Q: A tyrosine stands out on one of the target's loops, among serines and close to a pair of acidic residues. The target is a bacterial ferredoxin: MATHFVTLITPEGETRLECSEDLSILDTASAHGLALPAVCRGGACSACVAKQVAGEAPDQSEQSYLSDEEVEAGYVLLCVAYARGECSFETHKTAEYLEQLAAKEV

The starting design is an 84-residue minibinder: GLEKIYEDEEEGIYNYIEEISPNLEVSGSILRKKEGEYLVLIRVRRKRPKRIRDYIFRYRNMSLDEVVRRADREAERAVEDFRQ

Co-folded model of the target and the binder:
């Protein structure tokens, strides 16, 4: 099974993980003892939102919370994101995500 | 009503969700900006065909418990508005 290096930039520091294409980035992090925000694990809430900062876009076709525009802007739900190449994310972005939505004024 | 599915008290993040039907969900995301001041996102999502509508609320001088109660009422209104 193919694997890819994923870098997670958290408030605690930077961690590099080898992620199988068949395991979500969140589940991989959990298996390595890195606690990331998540509870729904189905791509239906903003708890696990991260911002991609480098690399190949992950497969998050199962996510249903983020708009298409937000996905194109680099937002990712790590609970249903599967690596397809080397990539890097800033985690713990729920607050920043909510504030940017509020600033858009719809 | 909305049910809590996530809480991070240190960061002041609280997520709520309610499944209205298999094709329609409403979520409430609450961010504590500082003590007594909250930002709330109510998001109504229809899965097929996909449609998202957001409702933003800001509260000041208010406890979290009251913010949650208001979010619950605003979620009901948001679902009604979405369905018209």
């Amino acid at each position: 099974m193919a694997t890819h290096f994923v870098t997670l930039i958290t408030p605690e520091g930077e961690t590099r993980l080898e992620c199988s294409e068949d395991l979500s980035i969140l589940d991989t992090a959990s298996a390595h003892g890195l606690a990331l925000p998540a509870v729904c694990r189905g791509g239906a809430c903003s708890a696990c939102v991260a911002k991609q900062v480098a690399g190949e876009a992950p497969d998050q076709s199962e996510q249903s919370y983020l708009s298409d525009e937000e996905v194109e802007a680099g937002y990712v739900l790590l609970c249903v994101a599967y690596a397809r190449g080397e990539c890097s994310f800033e985690t713990h972005k729920t607050a920043e995500y909510l504030e940017q939505l509020a600033a858009k004024e719809v | 009503g909305l049910e809590k599915i996530y809480e991070d008290e240190e960061e002041g993040i609280y997520n709520y969700i309610e499944e209205i039907s298999p094709n329609l969900e409403v979520s409430g995301s609450i961010l504590r900006k500082k003590e007594g001041e909250y930002l709330v996102l109510i998001r109504v999502r229809r899965k097929r065909p996909k449609r998202i509508r957001d409702y933003i609320f800001r509260y000041r001088n208010m406890s979290l418990d009251e913010v949650v109660r208001r979010a619950d009422r605003e979620a009901e209104r948001a679902v009604e508005d979405f369905r018209q």

How do they meet?

A: The structures and binding outcomes here are all computed, not measured. That tyrosine, target Tyr65, lies against binder Arg43 and Arg45, with binder Lys50 reaching further along the same loop. The binder's strands also cover a target helix around Leu98 and a loop around Val39.

Q: The first variant has Asn15Asp and Leu31Lys. Is it a worse binder than its parent, the starting design?

A: Yes, it is predicted to bind far worse, with no reliable placement on the target. In the parent, strand residue Leu31 rests against target Ala95 and Glu99, while Asn15 only grazes target Cys45, Ser46 and Ala47. Putting charges where water is partly excluded may be costly, but either change could be responsible.

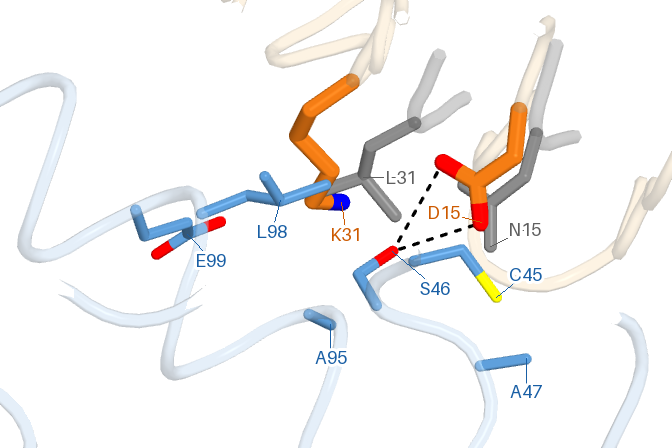
Leu31Lys and Asn15Asp near target Ala95, Glu99 and Ser46, with old side chains gray, new ones orange and target residues blue. Here and below, any dashes link polar atoms that lie close in one sampled model; the discussion ignores those that don't recur across predictions.

Q: How does Lys50Phe affect the thermodynamic favourability of binding?

A: The predicted favourability drops sharply. From a binder loop, Lys50 hydrogen-bonds to the backbone of target Leu66 and forms a salt bridge with target Asp68. Phenylalanine can do neither and leans on target Ser64 and Tyr65 instead. Binder Arg43 also loses its salt bridge to target Glu70, so the lysine may help position its neighbours.

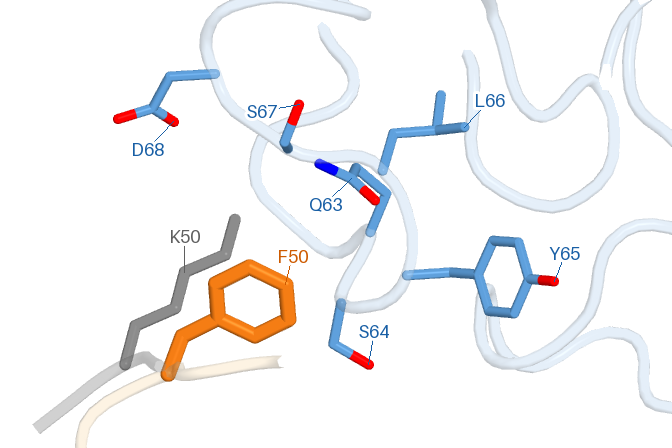
Lys50Phe beside target Ser64, Tyr65, Leu66 and Asp68.

Q: Is Lys50Arg likely to strengthen binding?

A: No, the prediction is weaker binding. Arginine keeps the positive charge and hydrogen-bonds to the backbone of target Ser64 and Leu66, but the bridge to Asp68 disappears. Binder Arg45 and Ile52 lose contacts with this loop too. Lysine's compact tip seems to fit where a broad, flat guanidinium group does not.

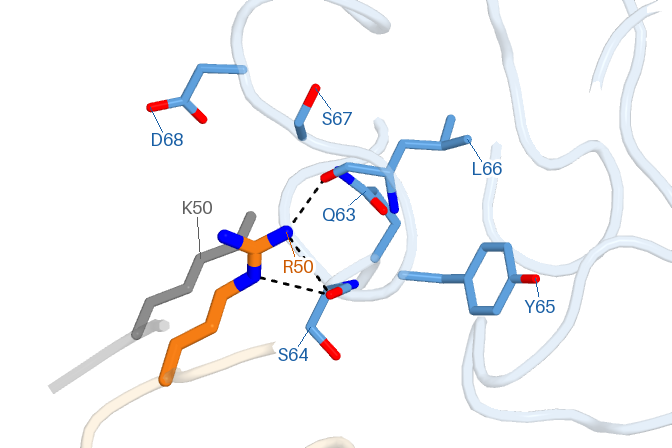
Lys50Arg beside target Ser64, Leu66 and Asp68.

Q: Do Arg43Phe and Lys50Ser make a worse binder than the parent?

A: Yes, far worse by prediction, and the complex has no dependable arrangement. In the parent, strand residue Arg43 lies along target Tyr65, hydrogen-bonds to its backbone and to target Tyr97, and pairs with target Glu70. Phenylalanine cannot supply those polar bonds, and serine is short and uncharged for Lys50's role. Both losses plausibly contribute.

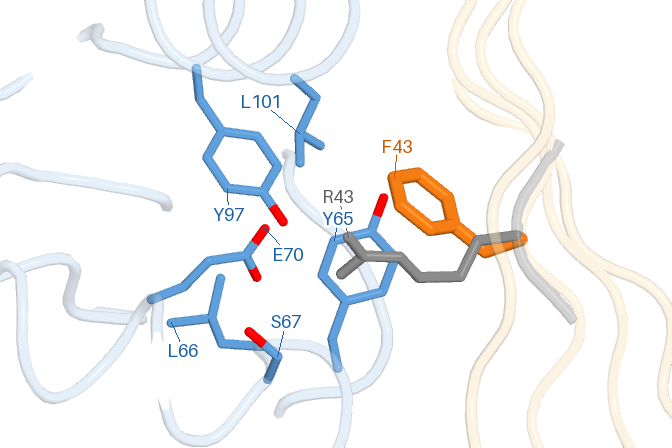
Arg43Phe, laid onto the parent's pose, near target Tyr65, Glu70 and Tyr97.

Q: What happens to the favourability of binding with Leu41Glu and Lys50Tyr?

A: It is computed to fall a long way. At strand position 41, glutamate keeps leucine's contact with target Leu98, adds Leu101 and hydrogen-bonds to Tyr65, though its charge sits in greasy surroundings. Tyr50 merely brushes the target loop, giving up the bonds to Leu66 and Asp68. The glutamate's own effect cannot be separated out.

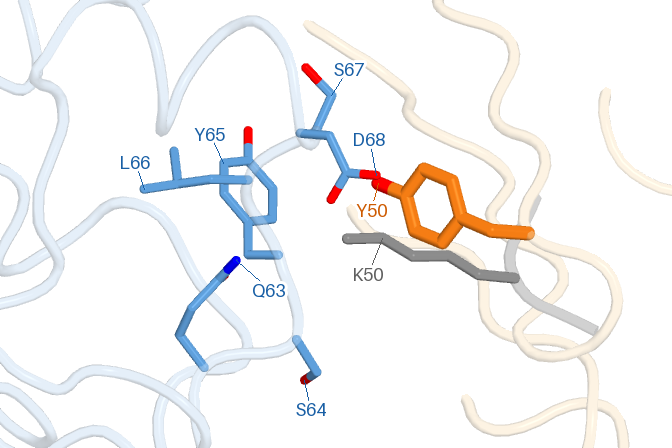
Lys50Tyr beside target Tyr65, Leu66, Ser67 and Asp68.

Q: Are Tyr6Val and Leu39Ala likely to strengthen binding?

A: No, they are predicted to weaken it greatly. Tyr6, on the binder's first strand, spans target Pro37, Val39 and Ala47, whereas valine reaches only Val39. Binder Leu39 covers target Leu98, Glu99 and Ala102, while alanine makes no lasting contact. Binder Ile5 also leaves target Cys45. Less buried nonpolar surface probably explains the result, in unknown shares.

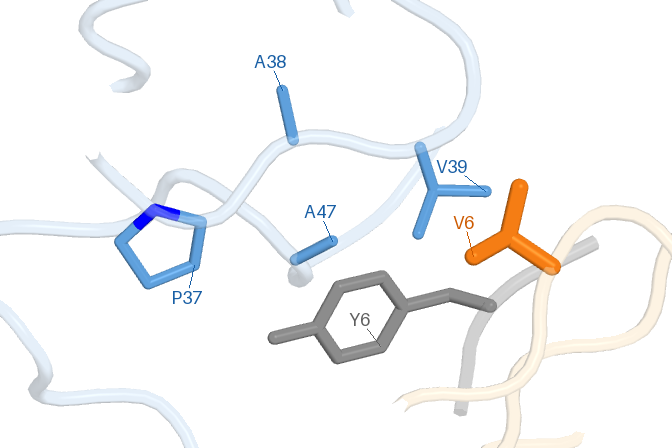
Tyr6Val facing target Pro37, Val39 and Ala47.

Q: Does Arg43Leu alone leave a worse binder?

A: Yes, the modelled binding is far worse. Leucine still touches target Tyr65 but loses the hydrogen bonds and the Glu70 salt bridge. The binder shifts, gaining some contacts, such as its Asn15 with target Val39, while its Ile5, Tyr6 and Ser29 lose others. This suggests that arginine's polar head holds the binder in register.

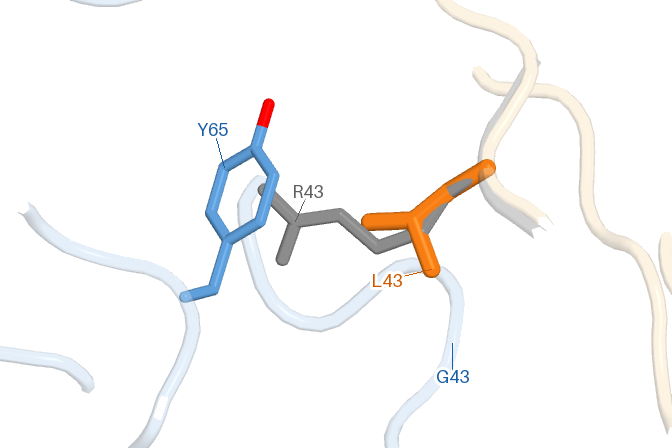
Arg43Leu near target Gly43 and Tyr65, with the old binder laid onto the new pose.

Q: How does favourability respond to Glu25Phe with Lys33Arg?

A: It goes up in the prediction, and this variant becomes the parent. Both positions lie on the binder's third strand. Lys33 hardly reaches target Glu99, whereas the longer arginine forms a salt bridge with it. Glu25 skims target Ala44, and Phe25 has no persistent partner. The bridge is the visible explanation, although neither change is tested alone.

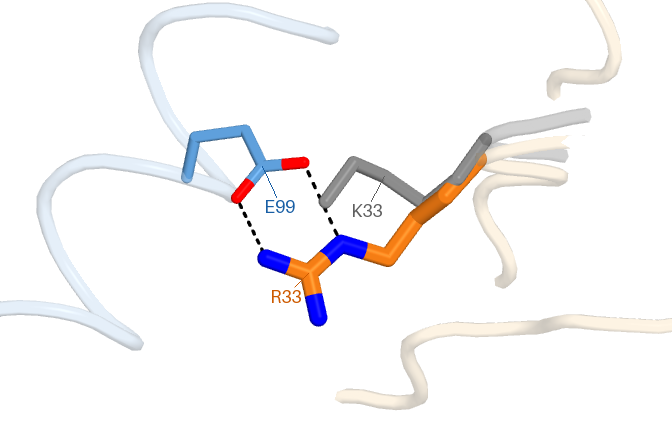
Lys33Arg beside target Glu99.

Q: Is Ile56Phe likely to strengthen binding?

A: Yes, stronger binding is predicted, and the change is carried forward. On the fifth strand, Ile56 meets target Ala102 and Glu105. Phenylalanine keeps both and extends to target Leu101, while binder Arg58 gains a salt bridge with Glu105. The larger ring probably covers the nonpolar face of this helix more fully.

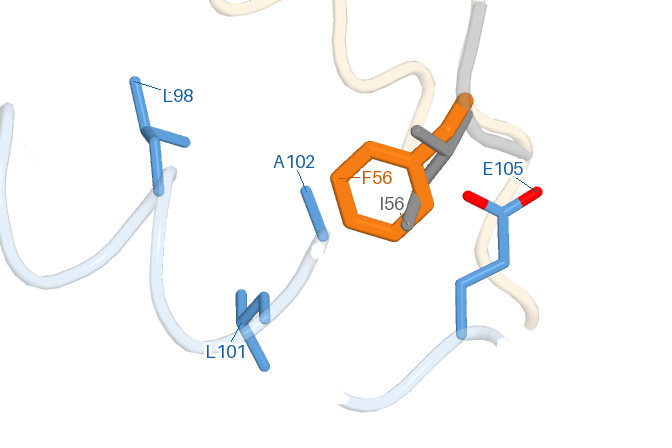
Ile56Phe against target Leu101, Ala102 and Glu105.

Q: With Arg43Tyr and Phe56Gln, is the binder worse than this new parent?

A: Yes, it is expected to bind far worse, and no convincing complex emerges. Tyrosine can donate a hydrogen bond but cannot replace Arg43's charge opposite target Glu70. Glutamine puts a polar amide where Phe56 covers target Leu101 and Ala102. Either could account for the loss.

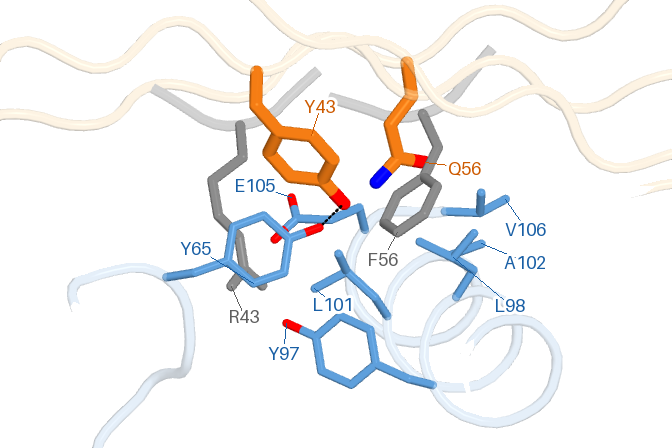
Arg43Tyr and Phe56Gln near target Tyr65, Tyr97, Leu101 and Ala102.

Q: How do Ser27Phe and Lys50Phe affect favourability?

A: The computed favourability goes down steeply. Strand residue Ser27 scarcely meets target Ala44 and Tyr65, and phenylalanine sits firmly against both. Phe50, however, forfeits the bonds to target Leu66 and Asp68, and binder Arg45 loses its hold on Ala44 and Tyr65. Whatever Phe27 contributes, it does not rescue Lys50Phe.

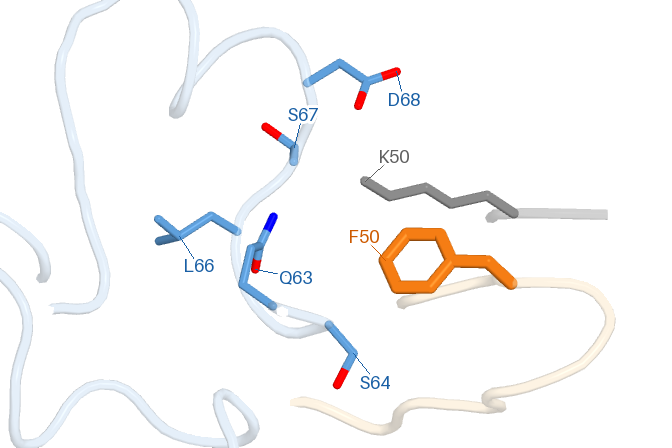
Lys50Phe near target Ser64, Leu66 and Asp68.

Q: Is Glu11Arg likely to strengthen binding?

A: No, the prediction is about neutral, so the parent stays. Glu11 sits on a binder loop without a regular target partner, and arginine reaches target His92. Such a peripheral contact may gain too little to repay the cost of pinning down a flexible side chain.

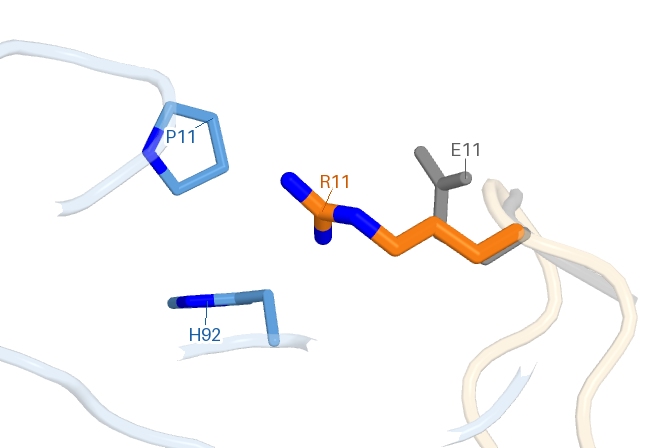
Glu11Arg near target Pro11 and His92.

Q: Does Glu11Arg together with Lys47Leu give a worse binder?

A: No, it is predicted to bind better, and both changes enter the parent. Arg11, in place of the unengaged glutamate, only brushes target Pro11 and His92. At loop position 47, leucine grazes target Ser64 just as lysine does. Since Glu11Arg alone is about neutral, the gain seems to need Lys47Leu, by itself or in combination. The contacts do not show why.

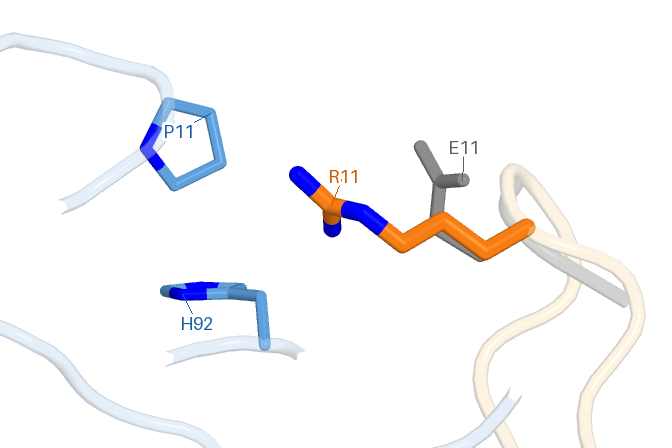
Glu11Arg, in the variant with Lys47Leu, near target Pro11 and His92.

Q: What do Arg43Thr and Arg45Glu do to favourability?

A: They lower it drastically in the prediction, leaving the binder's position uncertain. In the parent, Arg45 hydrogen-bonds to the backbone and side chain of target Ser64 and rests on Tyr65. Glutamate cannot donate such bonds, and threonine is probably too short to span target Tyr65, Glu70 and Tyr97 as Arg43 does. The pair also trades positive charge for negative near an acidic surface.

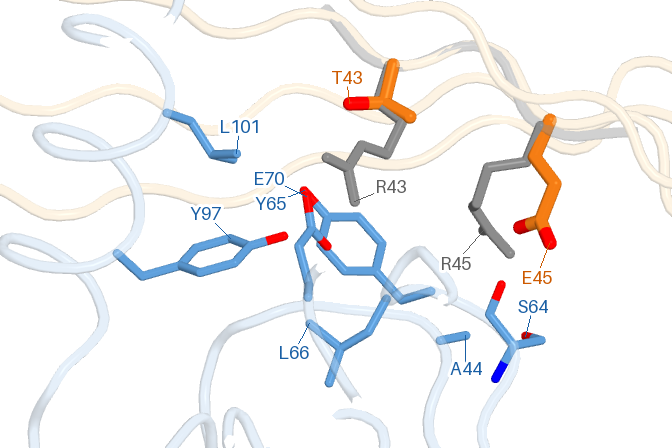
Arg43Thr and Arg45Glu, laid onto the parent's pose, near target Ser64, Tyr65, Glu70 and Tyr97.

Q: Is Lys50His likely to strengthen binding?

A: No, it is expected to weaken it. Histidine makes only glancing contact with target Ser64 and Leu66, losing the backbone hydrogen bond and the Asp68 bridge. It is shorter than lysine and mostly uncharged at neutral pH. Alongside the arginine and phenylalanine results, this suggests that both charge and shape matter here.

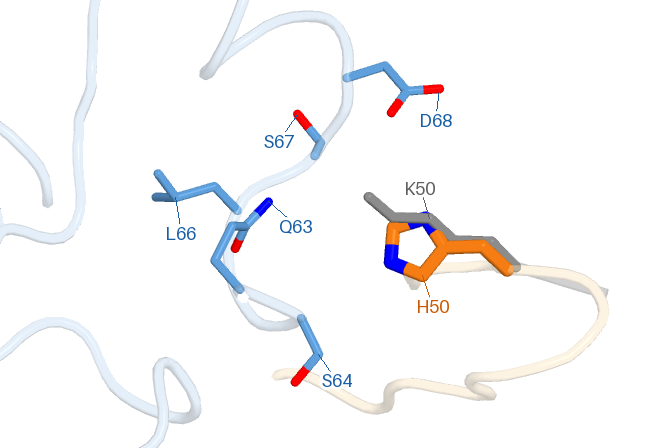
Lys50His near target Ser64, Leu66 and Asp68.

Q: Is the binder worse with Leu31Val and Leu39His?

A: Yes, predicted binding is far worse, with no trustworthy pose. In the parent these leucines together cover target Ala95, Leu98, Glu99 and Ala102. Valine has less reach and histidine is more polar, so the pair probably loosens the cover on this helix, though neither can be singled out.

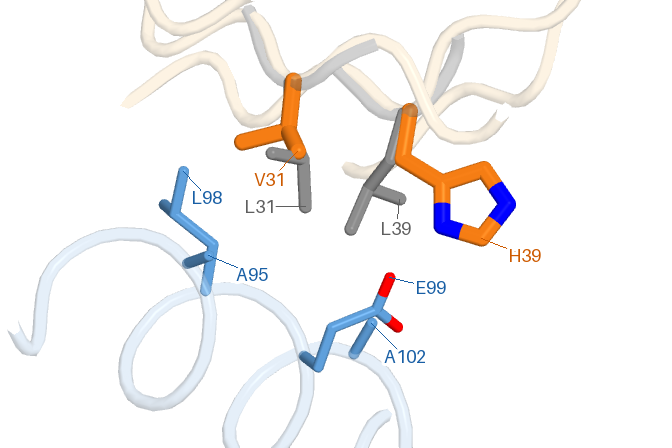
Leu31Val and Leu39His, laid onto the parent's pose, facing target Ala95, Leu98, Glu99 and Ala102.

Q: How is favourability affected by Ser27Val and Arg43Trp?

A: It is modelled to drop heavily, and the binder cannot be placed with confidence. Valine adds bulk where Ser27 lightly touches target Ala44 and Tyr65. Tryptophan is large and uncharged, and seems unable to reproduce Arg43's bonds to target Tyr65, Glu70 and Tyr97. That fits the other Arg43 variants, but the valine may contribute too.

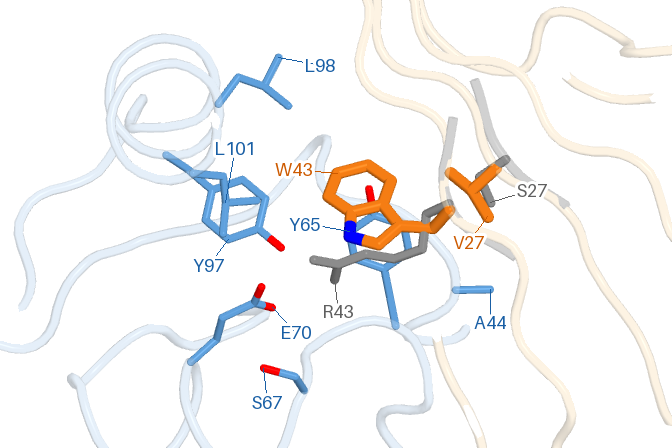
Arg43Trp and Ser27Val, laid onto the parent's pose, near target Ala44, Tyr65, Glu70 and Tyr97.

Q: Which design comes out best overall?

A: The one carrying Glu11Arg, Glu25Phe, Lys33Arg, Lys47Leu and Ile56Phe. It is predicted to bind far better than the start, with a confidently modelled interface. Its sequence is: GLEKIYEDEERGIYNYIEEISPNLFVSGSILRRKEGEYLVLIRVRRLRPKRIRDYFFRYRNMSLDEVVRRADREAERAVEDFRQ

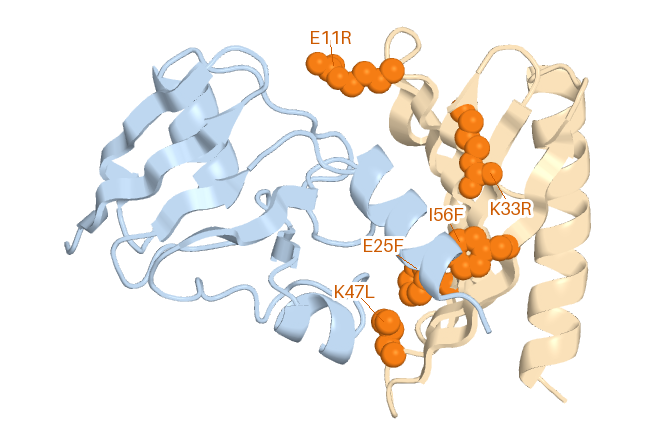
The final complex, with the target pale blue, the binder pale orange and side chains that differ from the start as orange spheres.

Q: What does this target want from a binder?

A: Around target Tyr65, the predictions favor precisely placed positive side chains. Binder Arg43 links Tyr65, Glu70 and Tyr97, while binder Lys50 joins the Leu66 backbone to Asp68. Every variant replacing either fares worse, even with arginine at 50. Binder Arg45 adds hydrogen bonds to Ser64, although it is never changed alone.

Along the target helix bearing Ala95, Leu98, Leu101 and Ala102, they favor nonpolar cover: leucines at binder positions 31, 39 and 41, and phenylalanine at 56. At the edges, binder Arg33 and Arg58 pair with target Glu99 and Glu105, and binder Tyr6 covers the patch around target Pro37 and Val39. The evidence for the leucines, Tyr6 and Arg33 comes from paired changes, so it is less certain.

The predictions argue against replacing Arg43 or Lys50 with nonpolar or aromatic residues, and against shrinking the side chains over the nonpolar patches or making them polar. An added contact has not been seen to make up for losing either charged anchor.